Biochemist: Which surface does this 65-residue minibinder cover on its target, a Micrococcus protein of peptidase inhibitor family I36?

The target sequence is: MSLSKRIFAGAVTLSLLGGGVAAAQAASPTLCPSNRVCLFDHQDYVGLLGYRQGGGGLVNISSGANDKMSSWSNKTGSHGAWYANQNGGGGCYTMHPNTNNRYVGILFNDQASSWRTDRSC

The starting binder is: QLSREEIAEIYAEFDEEMKPYAKKLSKEFRVFLMNRVMAEIKKAKTPEEFRKFLRKIMKEVKNVQ

A model of the two together, with the target as the first chain:
Amino acid sequence: MSLSKRIFAGAVTLSLLGGGVAAAQAASPTLCPSNRVCLFDHQDYVGLLGYRQGGGGLVNISSGANDKMSSWSNKTGSHGAWYANQNGGGGCYTMHPNTNNRYVGILFNDQASSWRTDRSC
Amino acid sequence: QLSREEIAEIYAEFDEEMKPYAKKLSKEFRVFLMNRVMAEIKKAKTPEEFRKFLRKIMKEVKNVQ
């Protein structure tokens, strides 16, 4: 159950939140239902784009929500992943179980085009 | 290997410096950079190595402008 290396990748995303430290007190993903993985349009879990149960395979993000994600919340016990391009293309970024990311960072922002909730990268 | 806290601190500085350039970069180029940054996080042994790598990325981005 040591996730130090996987948390390392998740730590980058948590760190880009600016909230992995004291600033984390500022925002909570209250719009994300329990036991769901949620994507948000803006930093700090603002603008719910959609959510899925854990264990879901790869799907493309709808055209209305595509290339908008800036934060995410994984309230499930499953790993998930998001991708910069449709159909799992463009690189893969892990969403660790029971982890939030208040801001994915300027390079990663507004990129998500497909995602899954059944495994990490 | 770098600690989560070391990575966060170093990357935050890079993120701030990158902001004025990021919106001018194509999605494909940003994905390319993102993948390289993630790979470096896994292999860098010291904070200096990671900072040096990020400075190299910033120089590359400035050369594209």

Structural biologist: It covers a patch built mostly of loops, with hydrophobic I106, L107 and F108, the strand residue Y93, and polar D67 and Q111. The first two of the binder's three helices lie against it. Every structure and binding effect here is a computed estimate, presumably reasonable but not measured.

Biochemist: What does the binder swap R30→K do, in helix 2?

Structural biologist: It outperforms the start in silico and becomes the working design, on which the next step builds. Arginine hydrogen-bonds to the target backbone at I106 and N109 and rests against L107 and Q111, whereas lysine only grazes those last two. The contacts alone don't explain the gain.

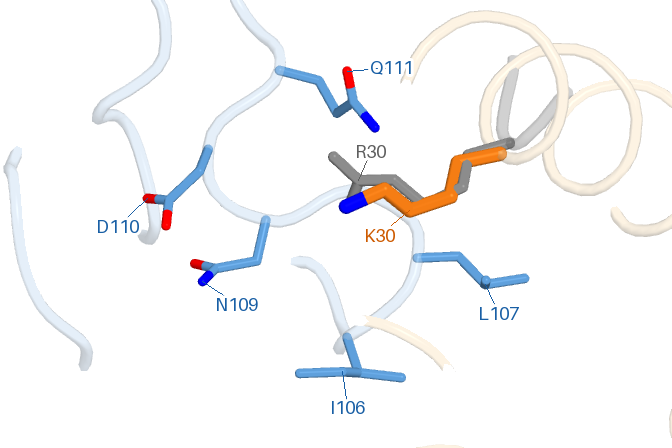
R30→K, with the old side chain gray, the new one orange, and target I106, L107, N109 and Q111 blue. Throughout, dashed lines are the polar contacts of just the one model drawn; the description keeps to bonds found in a majority of the models.

Biochemist: And next door, V31→A?

Structural biologist: That underperforms badly in silico, so valine stays. It sits against target A84 and G90, and with alanine the binder has no reliable predicted placement. Such small target residues probably need a partner big enough to reach them.

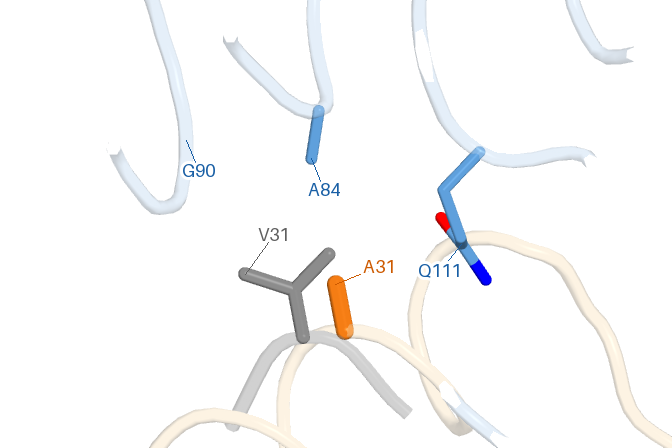
V31→A beside target A84, G90 and Q111.

Biochemist: How does M18→K fare in helix 1?

Structural biologist: In silico it underperforms by a wide margin and is dropped. Methionine lies against target I106 and L107, while the lysine variant can't be placed with confidence. Burying a charge against those greasy side chains is likely costly.

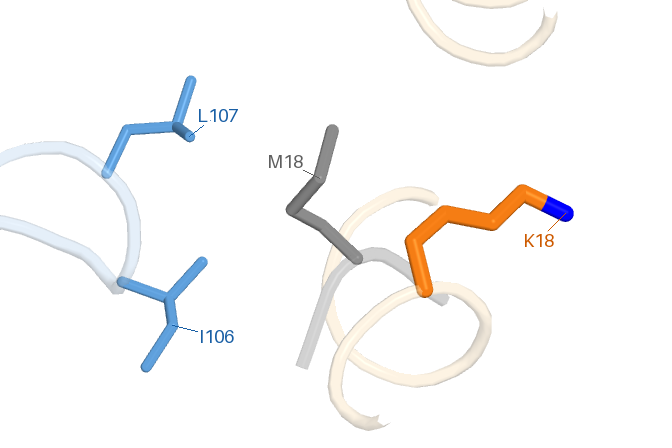
M18→K, laid onto the earlier pose, with target I106 and L107.

Biochemist: What about A22→Y, one turn along?

Structural biologist: Tyrosine underperforms in silico, so alanine remains. The alanine methyl touches target I106, and the variant's position on the target is uncertain. There may be too little room for a ring.

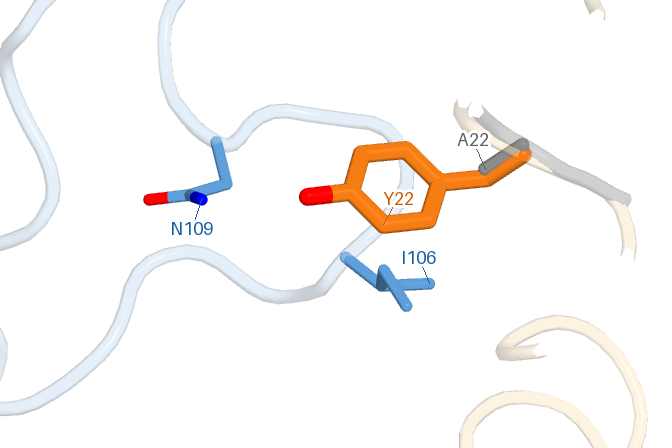
A22→Y near target I106 and N109.

Biochemist: Back in helix 2, what does M34→I do?

Structural biologist: It heavily underperforms the working design in silico and is discarded. Methionine nestles among target Y93, L107 and F108, and isoleucine leaves no dependable model of the complex. Both are hydrophobic, so shape is the likely issue: a long, flexible chain can reach where a shorter, beta-branched one cannot.

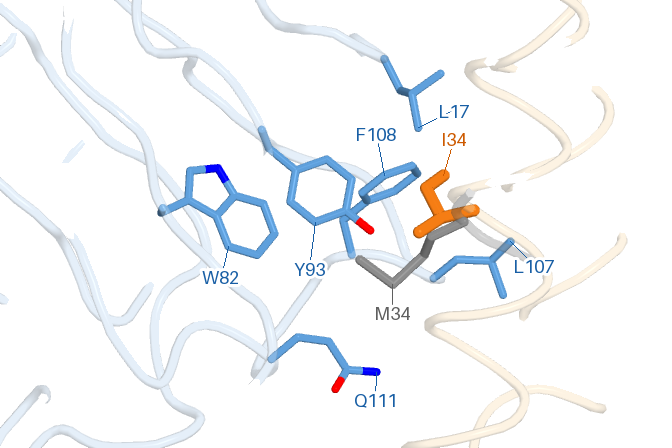
M34→I, laid onto the earlier pose, with target W82, Y93, L107 and F108.

Biochemist: What comes of K19→Y + L33→M?

Structural biologist: The pair underperforms in silico and is set aside. Binder K19 in helix 1 leans on target I106, and binder L33 in helix 2 on target L107. No trustworthy pose emerges afterward, and neither swap can be blamed alone.

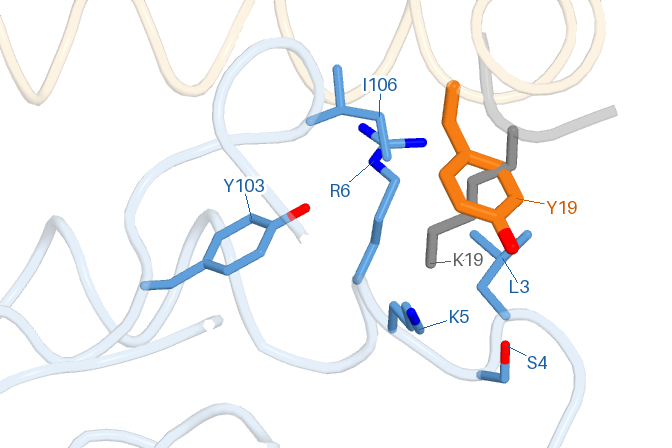
K19→Y with target Y103, I106 and the stretch from L3 to R6.

Biochemist: And V31→I?

Structural biologist: Isoleucine outperforms valine in silico and joins the working design. It meets the same target residues, A84 and G90, with one more carbon. Taken with the alanine result, that suggests this spot rewards a fuller hydrophobic side chain.

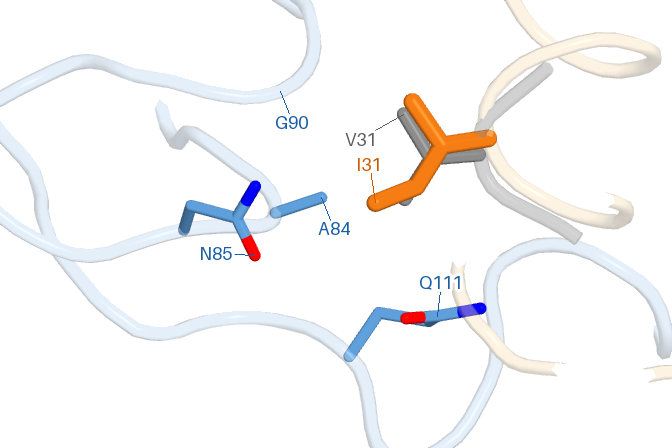
V31→I beside target A84, N85, G90 and Q111.

Biochemist: D15→E + K27→R keeps both charges. How does that step go?

Structural biologist: It underperforms severely in silico, so both originals stay. Binder D15 in helix 1 lies against target G105 and I106 and hydrogen-bonds to the I106 backbone. Binder K27 in helix 2 forms a salt bridge with target D67, bonds to the A84 backbone and rests on Q111. The variant's placement is unreliable. These bonds probably depend on geometry as well as charge, though either swap could be responsible.

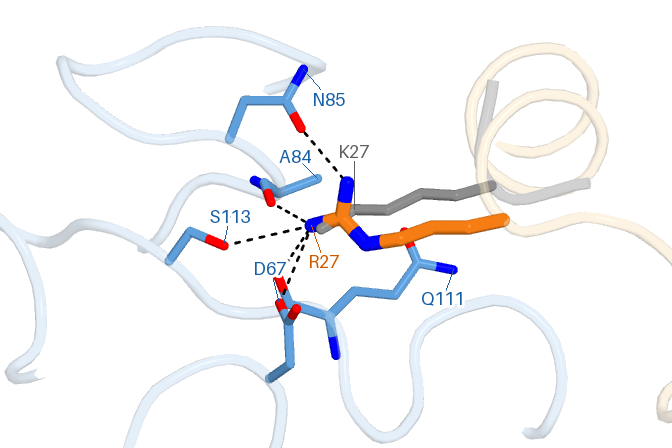
K27→R with target D67, A84, Q111 and S113.

Biochemist: What happens with Y11→K + K52→A?

Structural biologist: Together they outperform the working design in silico, and both are kept. In helix 1, tyrosine touches target L16, while lysine instead hydrogen-bonds to the backbone of target V104. Position 52, in helix 3, has no lasting target contact either way.

The binder also shifts. Its M34 gains target W82, while its I7, K19 and M38 lose target L17, I106 and L16, respectively. The new bond may help, but the credit can't be divided between the swaps.

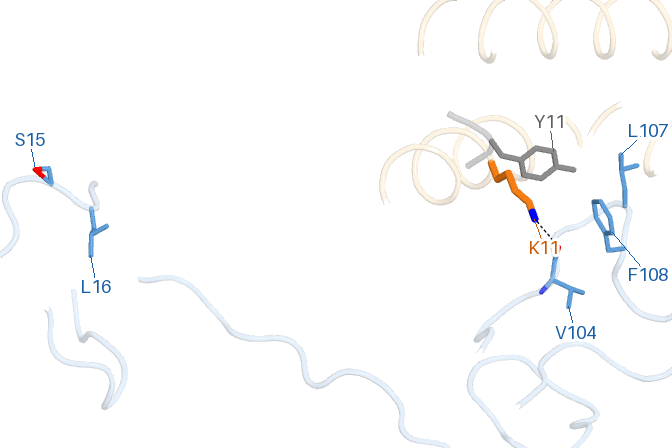
Y11→K with target L16, V104, L107 and F108.

Biochemist: How about K27→E + K30→H?

Structural biologist: That combination greatly underperforms in silico, and the lysines stay. Binder K27 pairs with target D67 and hydrogen-bonds to S113 and the backbone of A84 and Q111, while binder K30 just brushes target L107 and Q111. The variant can't be positioned reliably. Glutamate facing D67 would plausibly be repelled, although histidine may contribute too.

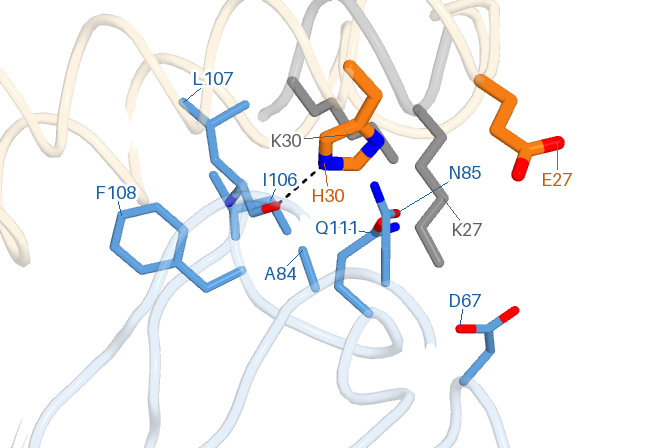
K27→E + K30→H with target D67, A84, I106, L107 and Q111.

Biochemist: What does N35→P do in helix 2?

Structural biologist: It outperforms in silico and is carried forward. Asparagine hydrogen-bonds to target Y93, which proline merely skims. The pose moves: binder F14 picks up target L3 and I106, and binder D15 picks up Y103, while binder M18, A22 and K27 lose their packing against L107, I106 and Q111, respectively. Proline can bend a helix and might reseat this one, but the contacts give no clear reason for the gain.

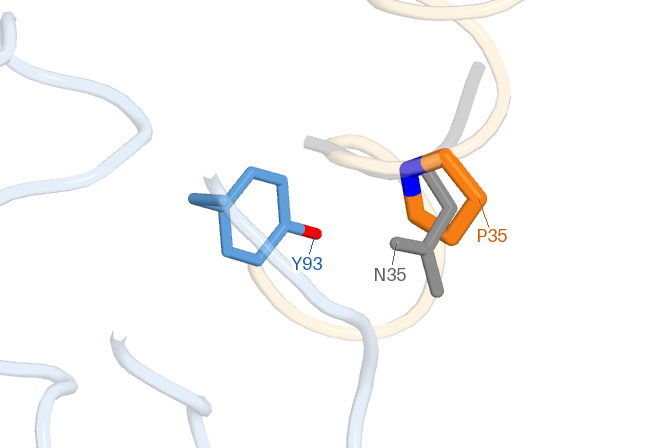
N35→P beside target Y93, with the old binder laid onto the new pose.

Biochemist: And P35→K at that same position?

Structural biologist: The two are about level in silico, so proline stays. Lysine lightly touches target G90, G91 and Y93. Binder M18, A22 and K27 regain the packing they just lost, but binder F14 loses target I106, and binder L25 loses I106 and L107. Since lysine does about as well, a proline bend seems unnecessary, as does asparagine's hydrogen bond.

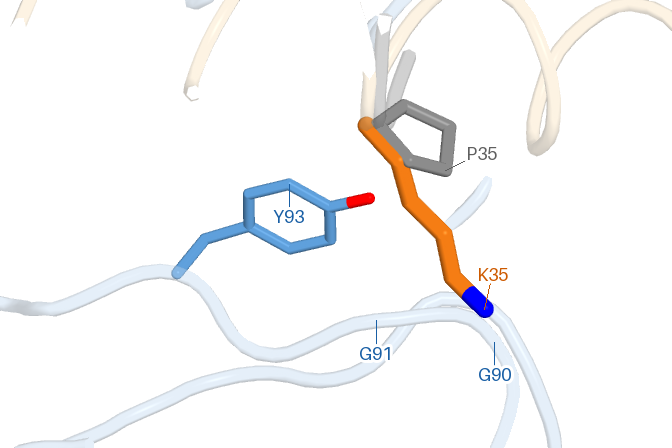
P35→K near target G90, G91 and Y93.

Biochemist: What about E9→K + E16→Y in helix 1?

Structural biologist: This step roughly ties the working design in silico and isn't adopted. Position 9 gives up a faint touch on target F8, and position 16 has no consistent partner before or after. Binder F14 loses target L3. Both swapped sites appear peripheral.

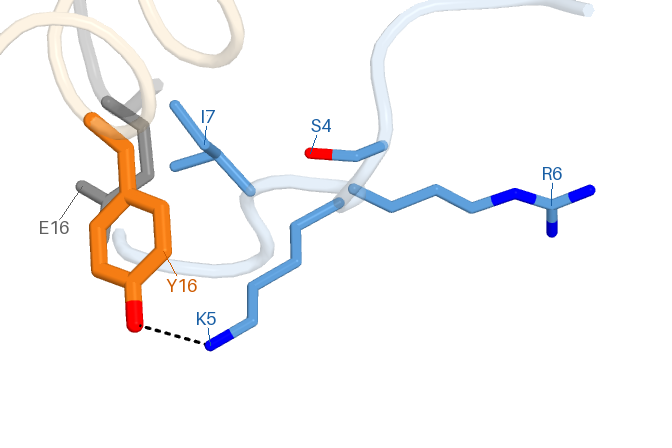
E16→Y with target S4, K5, R6 and I7.

Biochemist: How does A8→K + K27→L fare?

Structural biologist: It underperforms sharply in silico and is dropped. Binder A8 in helix 1 has no regular target contact, whereas K27 holds the salt bridge to target D67 and backbone bonds to A84 and Q111. A leucine side chain can make none of those, and the variant's pose is uncertain. Each replacement of K27 so far comes with a large setback, which suggests lysine matters, though a second swap is always present.

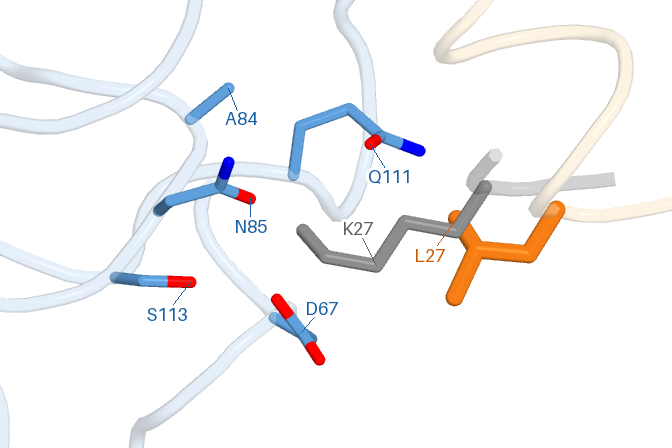
K27→L with target D67, A84, Q111 and S113.

Biochemist: And E17→L + K30→Q?

Structural biologist: In silico the pair underperforms by a long way, so neither is kept. Binder E17 in helix 1 touches target L3 and bonds to its backbone. In the current pose, binder K30 hydrogen-bonds to the target's I106 backbone and to both backbone and side chain of N109, and lies against L107 and Q111. The variant has no credible placement. Losing either set of bonds could account for that.

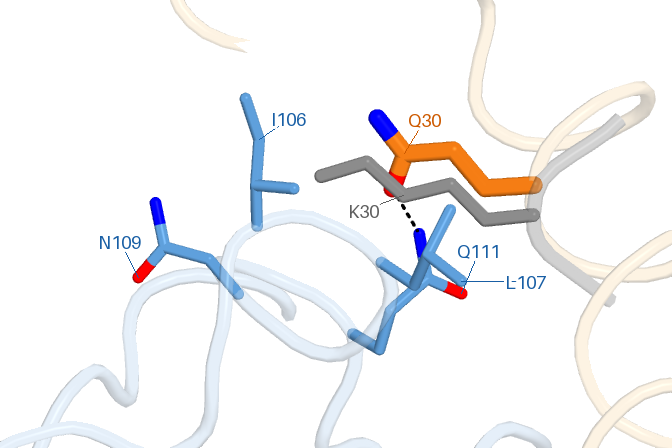
K30→Q with target I106, L107, N109 and Q111.

Biochemist: What does L54→M do, over in helix 3?

Structural biologist: Methionine strongly underperforms in silico, and leucine remains. Leucine touches target L3, while methionine finds no stable partner and the binder shifts. Its F14 loses target L3, I106 and L107, although its M18, K19 and K27 gain L107, I106 and Q111, respectively. The swap may disturb how the helices fit together, pulling F14 away.

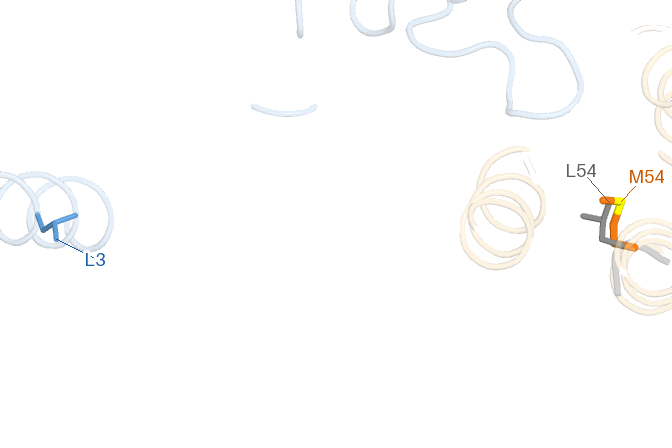
L54→M beside target L3.

Biochemist: What comes of E40→A + N63→A?

Structural biologist: They outperform the working design in silico and are both adopted. Neither position, in helices 2 and 3, holds a persistent target contact before or after. The pose adjusts so that binder M18, A22 and K27 regain target L107, I106 and Q111, while binder F14 loses L3 and I106, and D15 loses Y103. Alanine favors helices, so an indirect effect is plausible, but the contacts don't settle the cause or which swap matters.

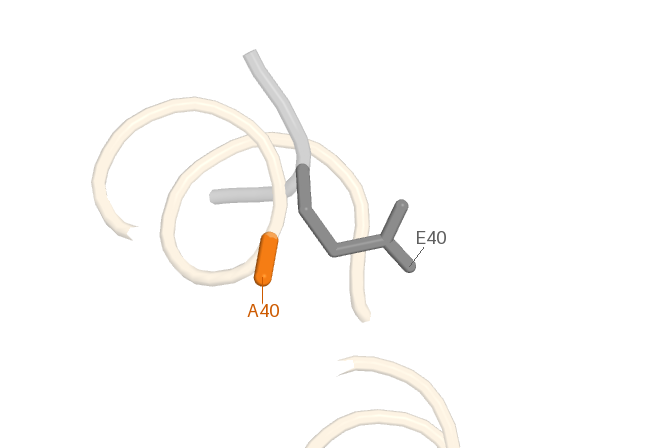
E40→A, with no target residue close enough to be drawn.

Biochemist: Which design comes out best overall?

Structural biologist: That last one, carrying Y11→K + R30→K + V31→I + N35→P + E40→A + K52→A + N63→A. It far outperforms the start in silico, and its interface is predicted with confidence.

Its sequence is: QLSREEIAEIKAEFDEEMKPYAKKLSKEFKIFLMPRVMAAIKKAKTPEEFRAFLRKIMKEVKAVQ

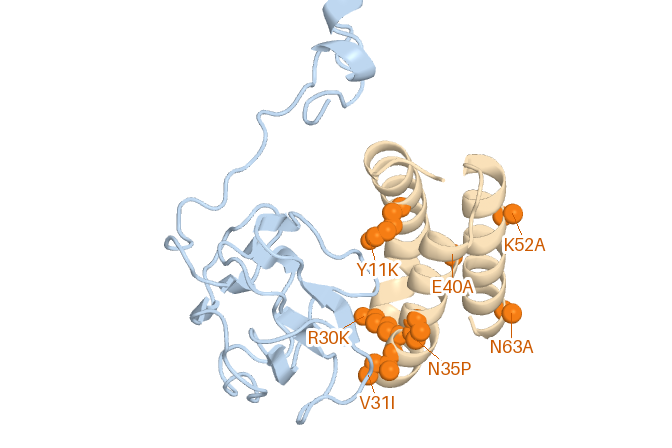
The whole final complex, with the target pale blue, the binder pale orange, and side chains that differ from the start as orange spheres.

Biochemist: So what does this target want from a binder?

Structural biologist: The predictions favor a hydrophobic face over target I106, L107, F108 and Y93, supplied by binder F14, M18, A22, L33, M34, V37 and M38. Within it, they prefer a nonpolar chain at 18, a small one at 22 and flexible methionine at 34. Isoleucine at 31 suits target A84 and G90.

Polar contacts frame that face. Binder K27 reaches target D67, S113 and nearby backbone, while binder D15 and K11 bond to the backbone of I106 and V104. Lysine is favored over arginine at 30, and proline and lysine serve about equally at 35.

The predictions argue against lysine at 18, a bulky ring at 22, shrinking 31, beta-branching at 34 and methionine at 54. Replacing K27 also looks risky, even with arginine, though that evidence comes only from paired swaps.